# An antibody Fv against a KTSC domain

The target is a KTSC domain-containing protein: MERTAVRSSHVRSVGYAGGILEVEFHNGSVYQYRGVPVHVYTRLVSAPSKGTYLDRAVKGIYAYSRVR

The starting antibody Fv, with each chain numbered sequentially: VH: EVQLQQSGAELVKAGASVKLSCPASGLTYTDSDAHWVKQRPEQGLEWIGRINPYFGITKFDPKFQGKATITADTSSNTAYLQLSSLTSEDTAVYYCARDSPLGMGYWGQGTTLTVSS VL: DIQMTQSSSSFSVSLGDRVTITCKATEDIMRLDAWYQQKPGSAPRLLISGANKLATGVPSRFSGSGSGKDYTLSITSLQTEDVATYYCQQDLKGLGTFGGGTKLEIK

On the target, the site runs from strand and loop residues around Gly18, Ile20 and Arg34, across a helix bearing His39 and Arg43, to another bearing Tyr53, Arg56 and Ala57. Every structure and binding effect we discuss is computed, not measured.

## The CDR1 loops

We begin with heavy-chain D31M/D33Y. Asp31 rests against the target's Tyr16 and hydrogen-bonds to the Gly18 backbone, while Asp33 lies against Pro37. Here the pair sharply lowers predicted binding. Met31 touches Gly18 without that bond. Tyr33 keeps Pro37 and bonds to the Gly35 backbone, but heavy-chain Arg50, Asn52 and Phe55 all lose contacts, so the added bulk may displace the neighboring loop.

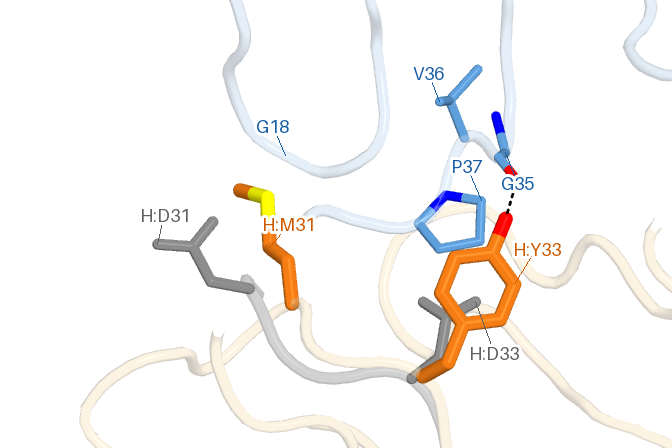
Heavy-chain D31M/D33Y near Gly18, Gly35 and Pro37, with the old binder laid onto the new pose, old side chains gray, new ones orange and target residues blue. These views use one predicted model apiece and draw its polar contacts as dashes; some don't hold up in repeat predictions, and the text doesn't count them.

Next is light-chain M30F, where methionine nestles against the target's Thr52, Tyr53 and Arg56. In the presence of M30F, modelled binding appears diminished. The ring keeps only Thr52, and light-chain Asp28 loses its backbone hydrogen bond to Arg56. A flexible chain probably follows this surface better.

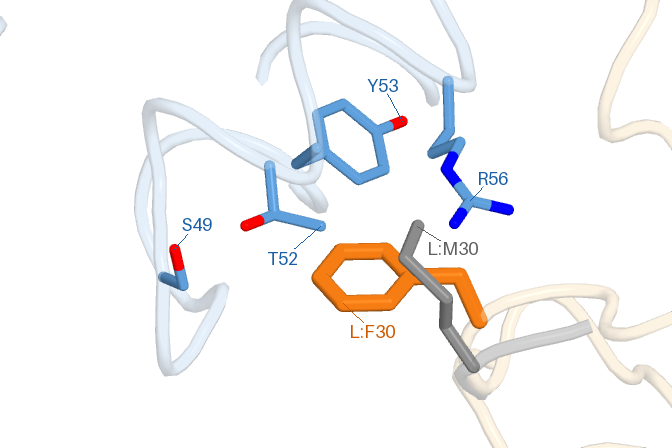
Light-chain M30F beside the target's Thr52, Tyr53 and Arg56.

Light-chain D33K replaces an aspartate that holds the target's Arg43 by a salt bridge and a backbone hydrogen bond. If this change were made, predicted binding would be severely compromised. No reliable pose emerges, plausibly because an attraction to Arg43 has become a repulsion.

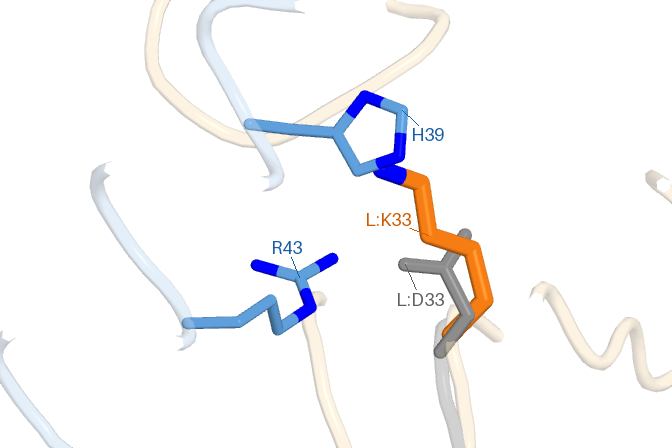
Light-chain D33K laid onto the earlier design's pose, near the target's His39 and Arg43.

## From Gly18 to the Arg43 helix

Now we combine heavy-chain Y54N with light-chain R31L. Tyr54 only grazes the target's Gly18, and Arg31 hydrogen-bonds to Ser46 and the Arg43 backbone. The binder with both changes is predicted to outbind the starting design, and it becomes the current lead. Asn54 bonds to the Gly18 backbone, while Leu31 lies against Arg43, removing a positive charge from beside it. Either change could explain the gain.

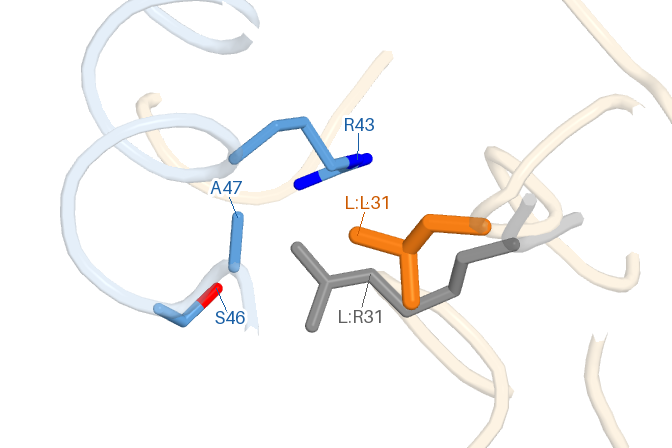
Light-chain R31L beside the target's Arg43, Ser46 and Ala47.

Consider heavy-chain S100R/L102E. Ser100 brushes the target's Val38 and His39, and Leu102 bonds to Arg43 through the backbone. Here the pair keeps predicted binding about steady, and we do not carry it forward. Arg100 is just as peripheral and Glu102 keeps the backbone bond, suggesting that these side chains matter little.

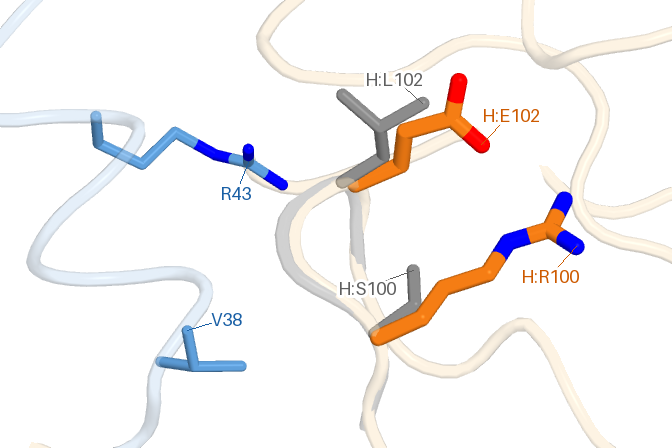
Heavy-chain S100R/L102E near the target's Val38 and Arg43.

Heavy-chain I57Q alters a residue that, in the current lead, only skims the target's Arg34 and Gly35. With glutamine present, computed binding appears weaker. Gln57 skims the same residues and Ala63, so the contacts offer no clear explanation.

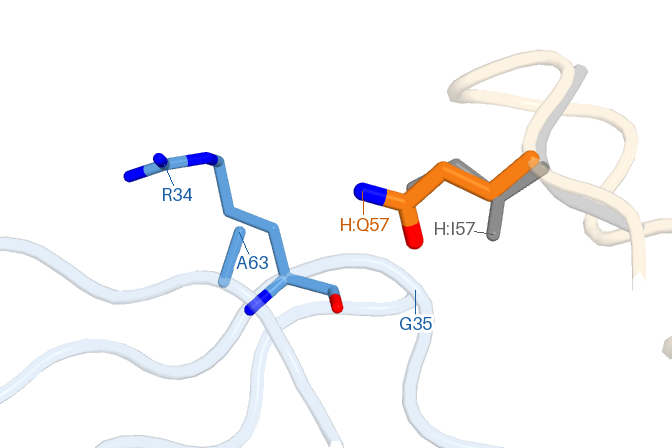
Heavy-chain I57Q near the target's Arg34, Gly35 and Ala63.

We then pair heavy-chain N54K with light-chain M30F. Asn54 bonds to the target's Gly18 backbone, and Met30 covers Thr52, Tyr53 and Arg56. If both were made, we would expect binding to suffer. Lys54 touches Gly18 without the bond. Phe30 keeps methionine's partners this time, yet light-chain Asp28 again loses its bond to Arg56, so both changes may contribute.

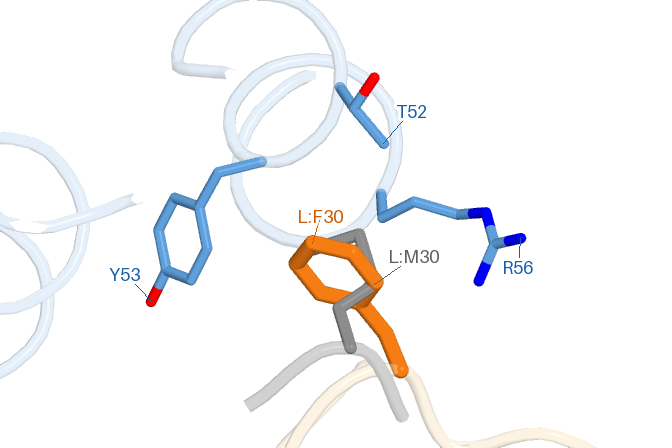
Light-chain M30F against the target's Thr52, Tyr53 and Arg56.

Heavy-chain P101S replaces a proline that makes a backbone hydrogen bond with the target's Thr42. The binder with P101S underperforms the current lead in predicted binding. Serine preserves the bond, so contacts do not account for the loss; perhaps proline's rigidity helps hold the loop in shape.

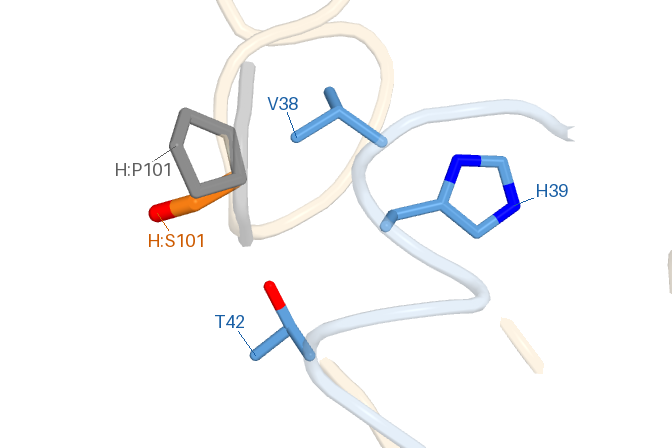
Heavy-chain P101S near the target's Val38, His39 and Thr42.

## The surface around Tyr53 and Ala57

Take heavy-chain D31N with light-chain L32D. Asp31 hydrogen-bonds to the target's Gly18 backbone, while Leu32 hardly reaches Arg43. Here the pair raises predicted binding, and this design becomes the current lead. Asn31 makes only glancing contact in this model, but Asp32 forms a salt bridge with Arg43 and a hydrogen bond with Tyr53. Nearby, light-chain Asp33 gives up Arg43, Leu92 leaves Arg56, Glu27 pairs with Arg56 and Leu31 meets Pro48. Asp32, linking the two helices, looks the likelier cause, though it is not tested alone.

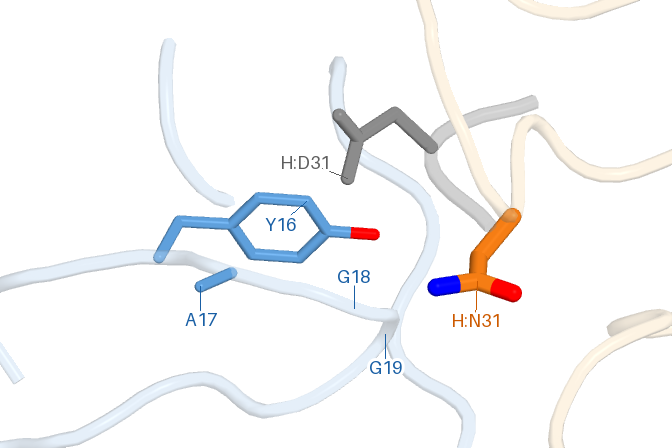
Heavy-chain D31N beside the target's Tyr16, Ala17, Gly18 and Gly19.

Light-chain L92H changes a leucine resting on the target's Ala57. In the presence of histidine, modelled binding appears enhanced, giving us a new lead. His92 still rests on Ala57, while light-chain Asp91 and Gly94 gain backbone hydrogen bonds with His39 and Tyr62. Heavy-chain Arg50, Lys59 and Asp99 lose hydrogen bonds, so the benefit may come from the light-chain loop seating better.

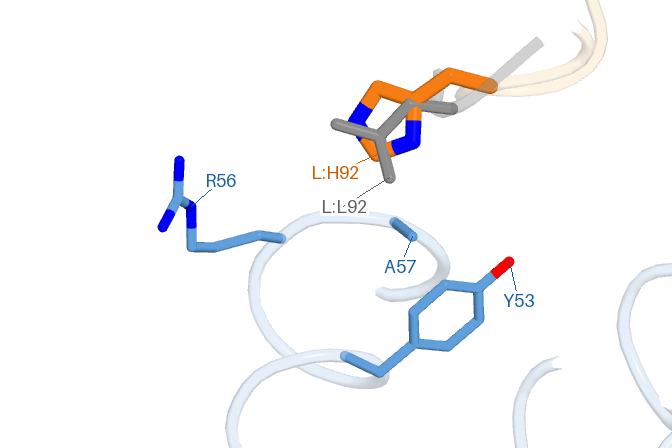
Light-chain L92H near the target's Tyr53, Arg56 and Ala57.

Now try light-chain D32L/K93Y. Asp32 links the target's Arg43 and Tyr53, and Lys93 lies along Ile61. If these changes were made, predicted binding would fall steeply. Leu32 and Tyr93 scarcely reach Arg43 and Ile61, respectively, and light-chain Leu31 and Asp91 lose contacts with Pro48 and His39. Leucine cannot supply aspartate's polar bonds, a likely cost, although Tyr93 may share the blame.

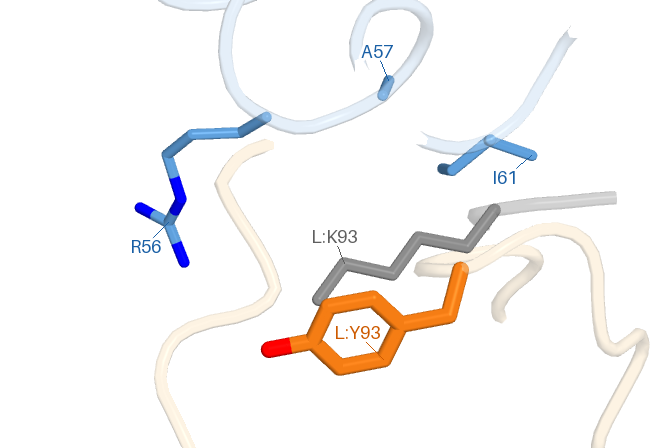
Light-chain K93Y near the target's Arg56, Ala57 and Ile61.

Light-chain H92E replaces the histidine sitting on the target's Ala57. The binder with H92E is predicted to fall far short of the current lead. Glu92 leaves Ala57 and merely brushes Arg56, forming no salt bridge. Since leucine and histidine both cover Ala57, this position seems to need packing more than an opposite charge.

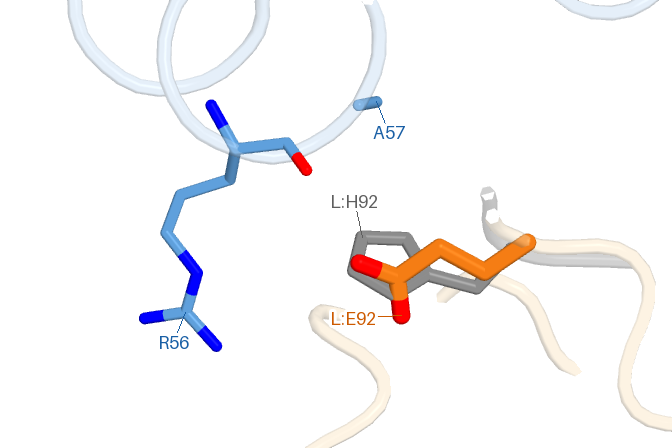
Light-chain H92E beside the target's Arg56 and Ala57.

## His39, Arg43 and the Ile20 patch

We turn to heavy-chain D99R with light-chain G50E. Asp99 lightly touches the target's Pro37, Val38 and His39, and Gly50 sits at the fringe of Arg43. Here the pair greatly lowers computed binding. The complex has no trustworthy pose, so we can only suspect that the larger side chains crowd this helix, or that reversing the charge near His39 is costly.

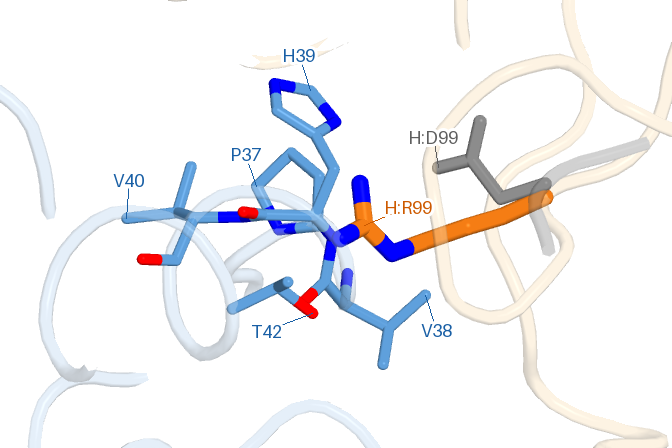
Heavy-chain D99R laid onto the earlier design's pose, near the target's Pro37, Val38 and His39.

Next comes light-chain M30L/D32L. Met30 lies across the target's Thr52, Tyr53 and Arg56, while Asp32 engages Arg43 and Tyr53. With both leucines present, modelled binding appears greatly diminished. Leu30 keeps methionine's partners, but Leu32 loses the polar bonds, and light-chain Leu31 and Asp91 again lose contacts. Seeing this pattern in both designs with D32L points toward Asp32 as an anchor.

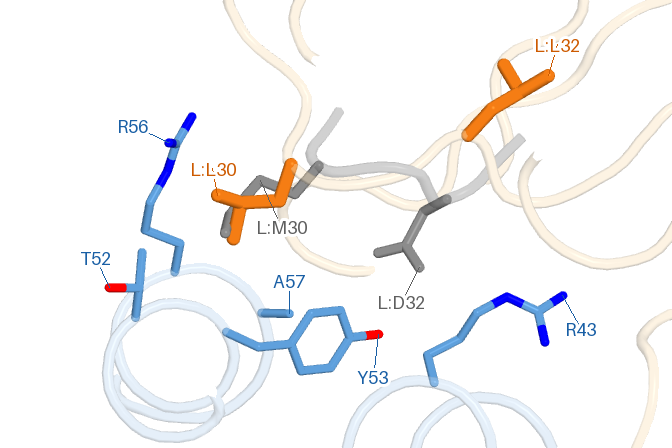
Light-chain M30L/D32L among the target's Arg43, Thr52, Tyr53 and Arg56.

Heavy-chain F55I/G103V changes a ring lying on the target's Gly19, Ile20 and Arg34, and a glycine just within reach of His39. If both were made, we would expect binding to be badly compromised. The modelling settles on no dependable pose. Isoleucine may cover the patch poorly, or valine may not fit where glycine does.

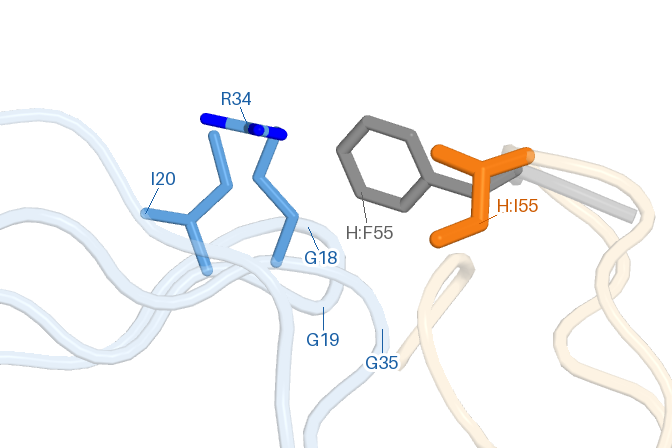
Heavy-chain F55I laid onto the earlier design's pose, near the target's Gly19, Ile20 and Arg34.

Then we have heavy-chain F55R with light-chain L31T. Phe55 covers that same patch, and Leu31 rests on the target's Pro48. This binder trails the current lead by a wide margin in predicted binding. Arg55 still touches Ile20 and Arg34, but brings its positive charge close to Arg34's. Thr31 loses Pro48, and backbone bonds to His39, Arg43 and Tyr62 disappear elsewhere. Repulsion and lost packing may both matter.

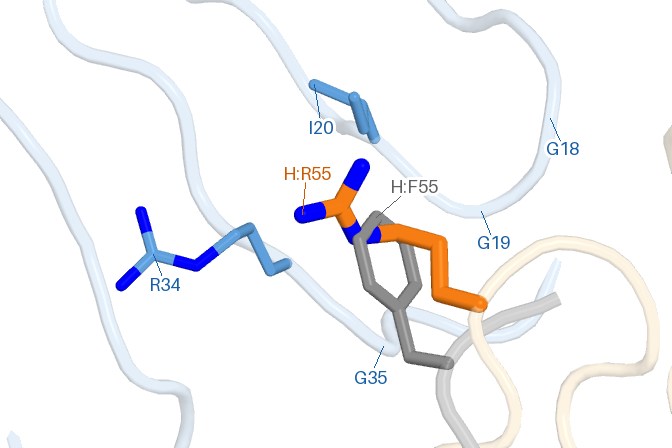
Heavy-chain F55R beside the target's Gly19, Ile20 and Arg34.

Light-chain D91G removes a side chain that leans on the target's His39 and forms a salt bridge with Arg43. Here the change lowers predicted binding. Gly91 retains the backbone bond to His39, but the packing and salt bridge are gone, suggesting that the acidic side chain itself contributes.

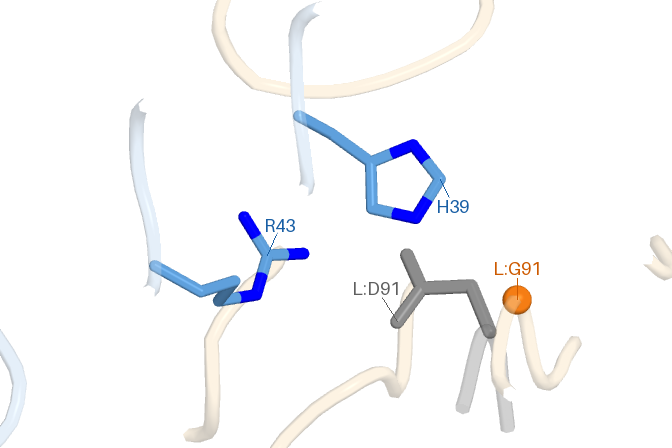
Light-chain D91G near the target's His39 and Arg43.

## The whole interface

The best design carries heavy-chain D31N/Y54N and light-chain R31L/L32D/L92H. It is predicted to bind far better than the starting antibody, with a confidently modelled interface.

Its sequence is: VH: EVQLQQSGAELVKAGASVKLSCPASGLTYTNSDAHWVKQRPEQGLEWIGRINPNFGITKFDPKFQGKATITADTSSNTAYLQLSSLTSEDTAVYYCARDSPLGMGYWGQGTTLTVSS VL: DIQMTQSSSSFSVSLGDRVTITCKATEDIMLDDAWYQQKPGSAPRLLISGANKLATGVPSRFSGSGSGKDYTLSITSLQTEDVATYYCQQDHKGLGTFGGGTKLEIK

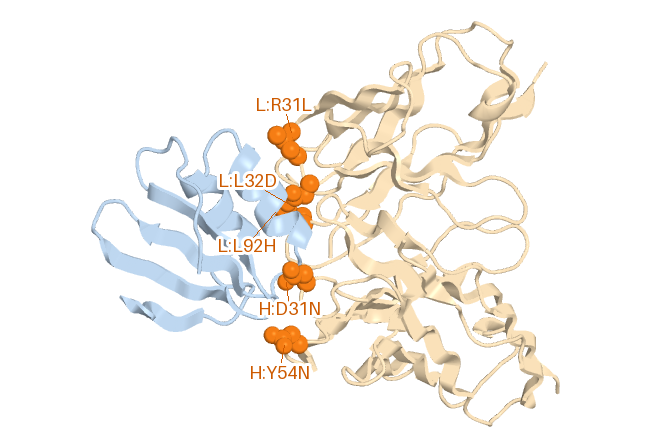
The final complex, with the target pale blue, the binder pale orange and side chains that differ from the start shown as orange spheres.

So what does this target want? The predictions favor acidic side chains around its Arg43: light-chain Asp32, which also bonds to Tyr53, and Asp91, which also leans on His39. Around them, they favor close packing from the light chain, with flexible Met30 across Thr52, Tyr53 and Arg56, Leu31 on Pro48, His92 on Ala57 and Lys93 along Ile61.

On the heavy chain, they favor aromatic Phe55 over the target's Gly19, Ile20 and Arg34, and Pro101 beside Thr42. Small polar residues suit the Gly18 backbone, where Asn31 and Asn54 both hydrogen-bond in the final model. Several of these preferences rest on paired changes and remain tentative.

The predictions argue against positive charge facing the target's Arg43 or Arg34, against removing the acids at light-chain 32 and 91, and against phenylalanine at light-chain 30, glutamate at light-chain 92 or glutamine at heavy-chain 57. Extra bulk at heavy-chain 33, 99 and 103 also calls for caution.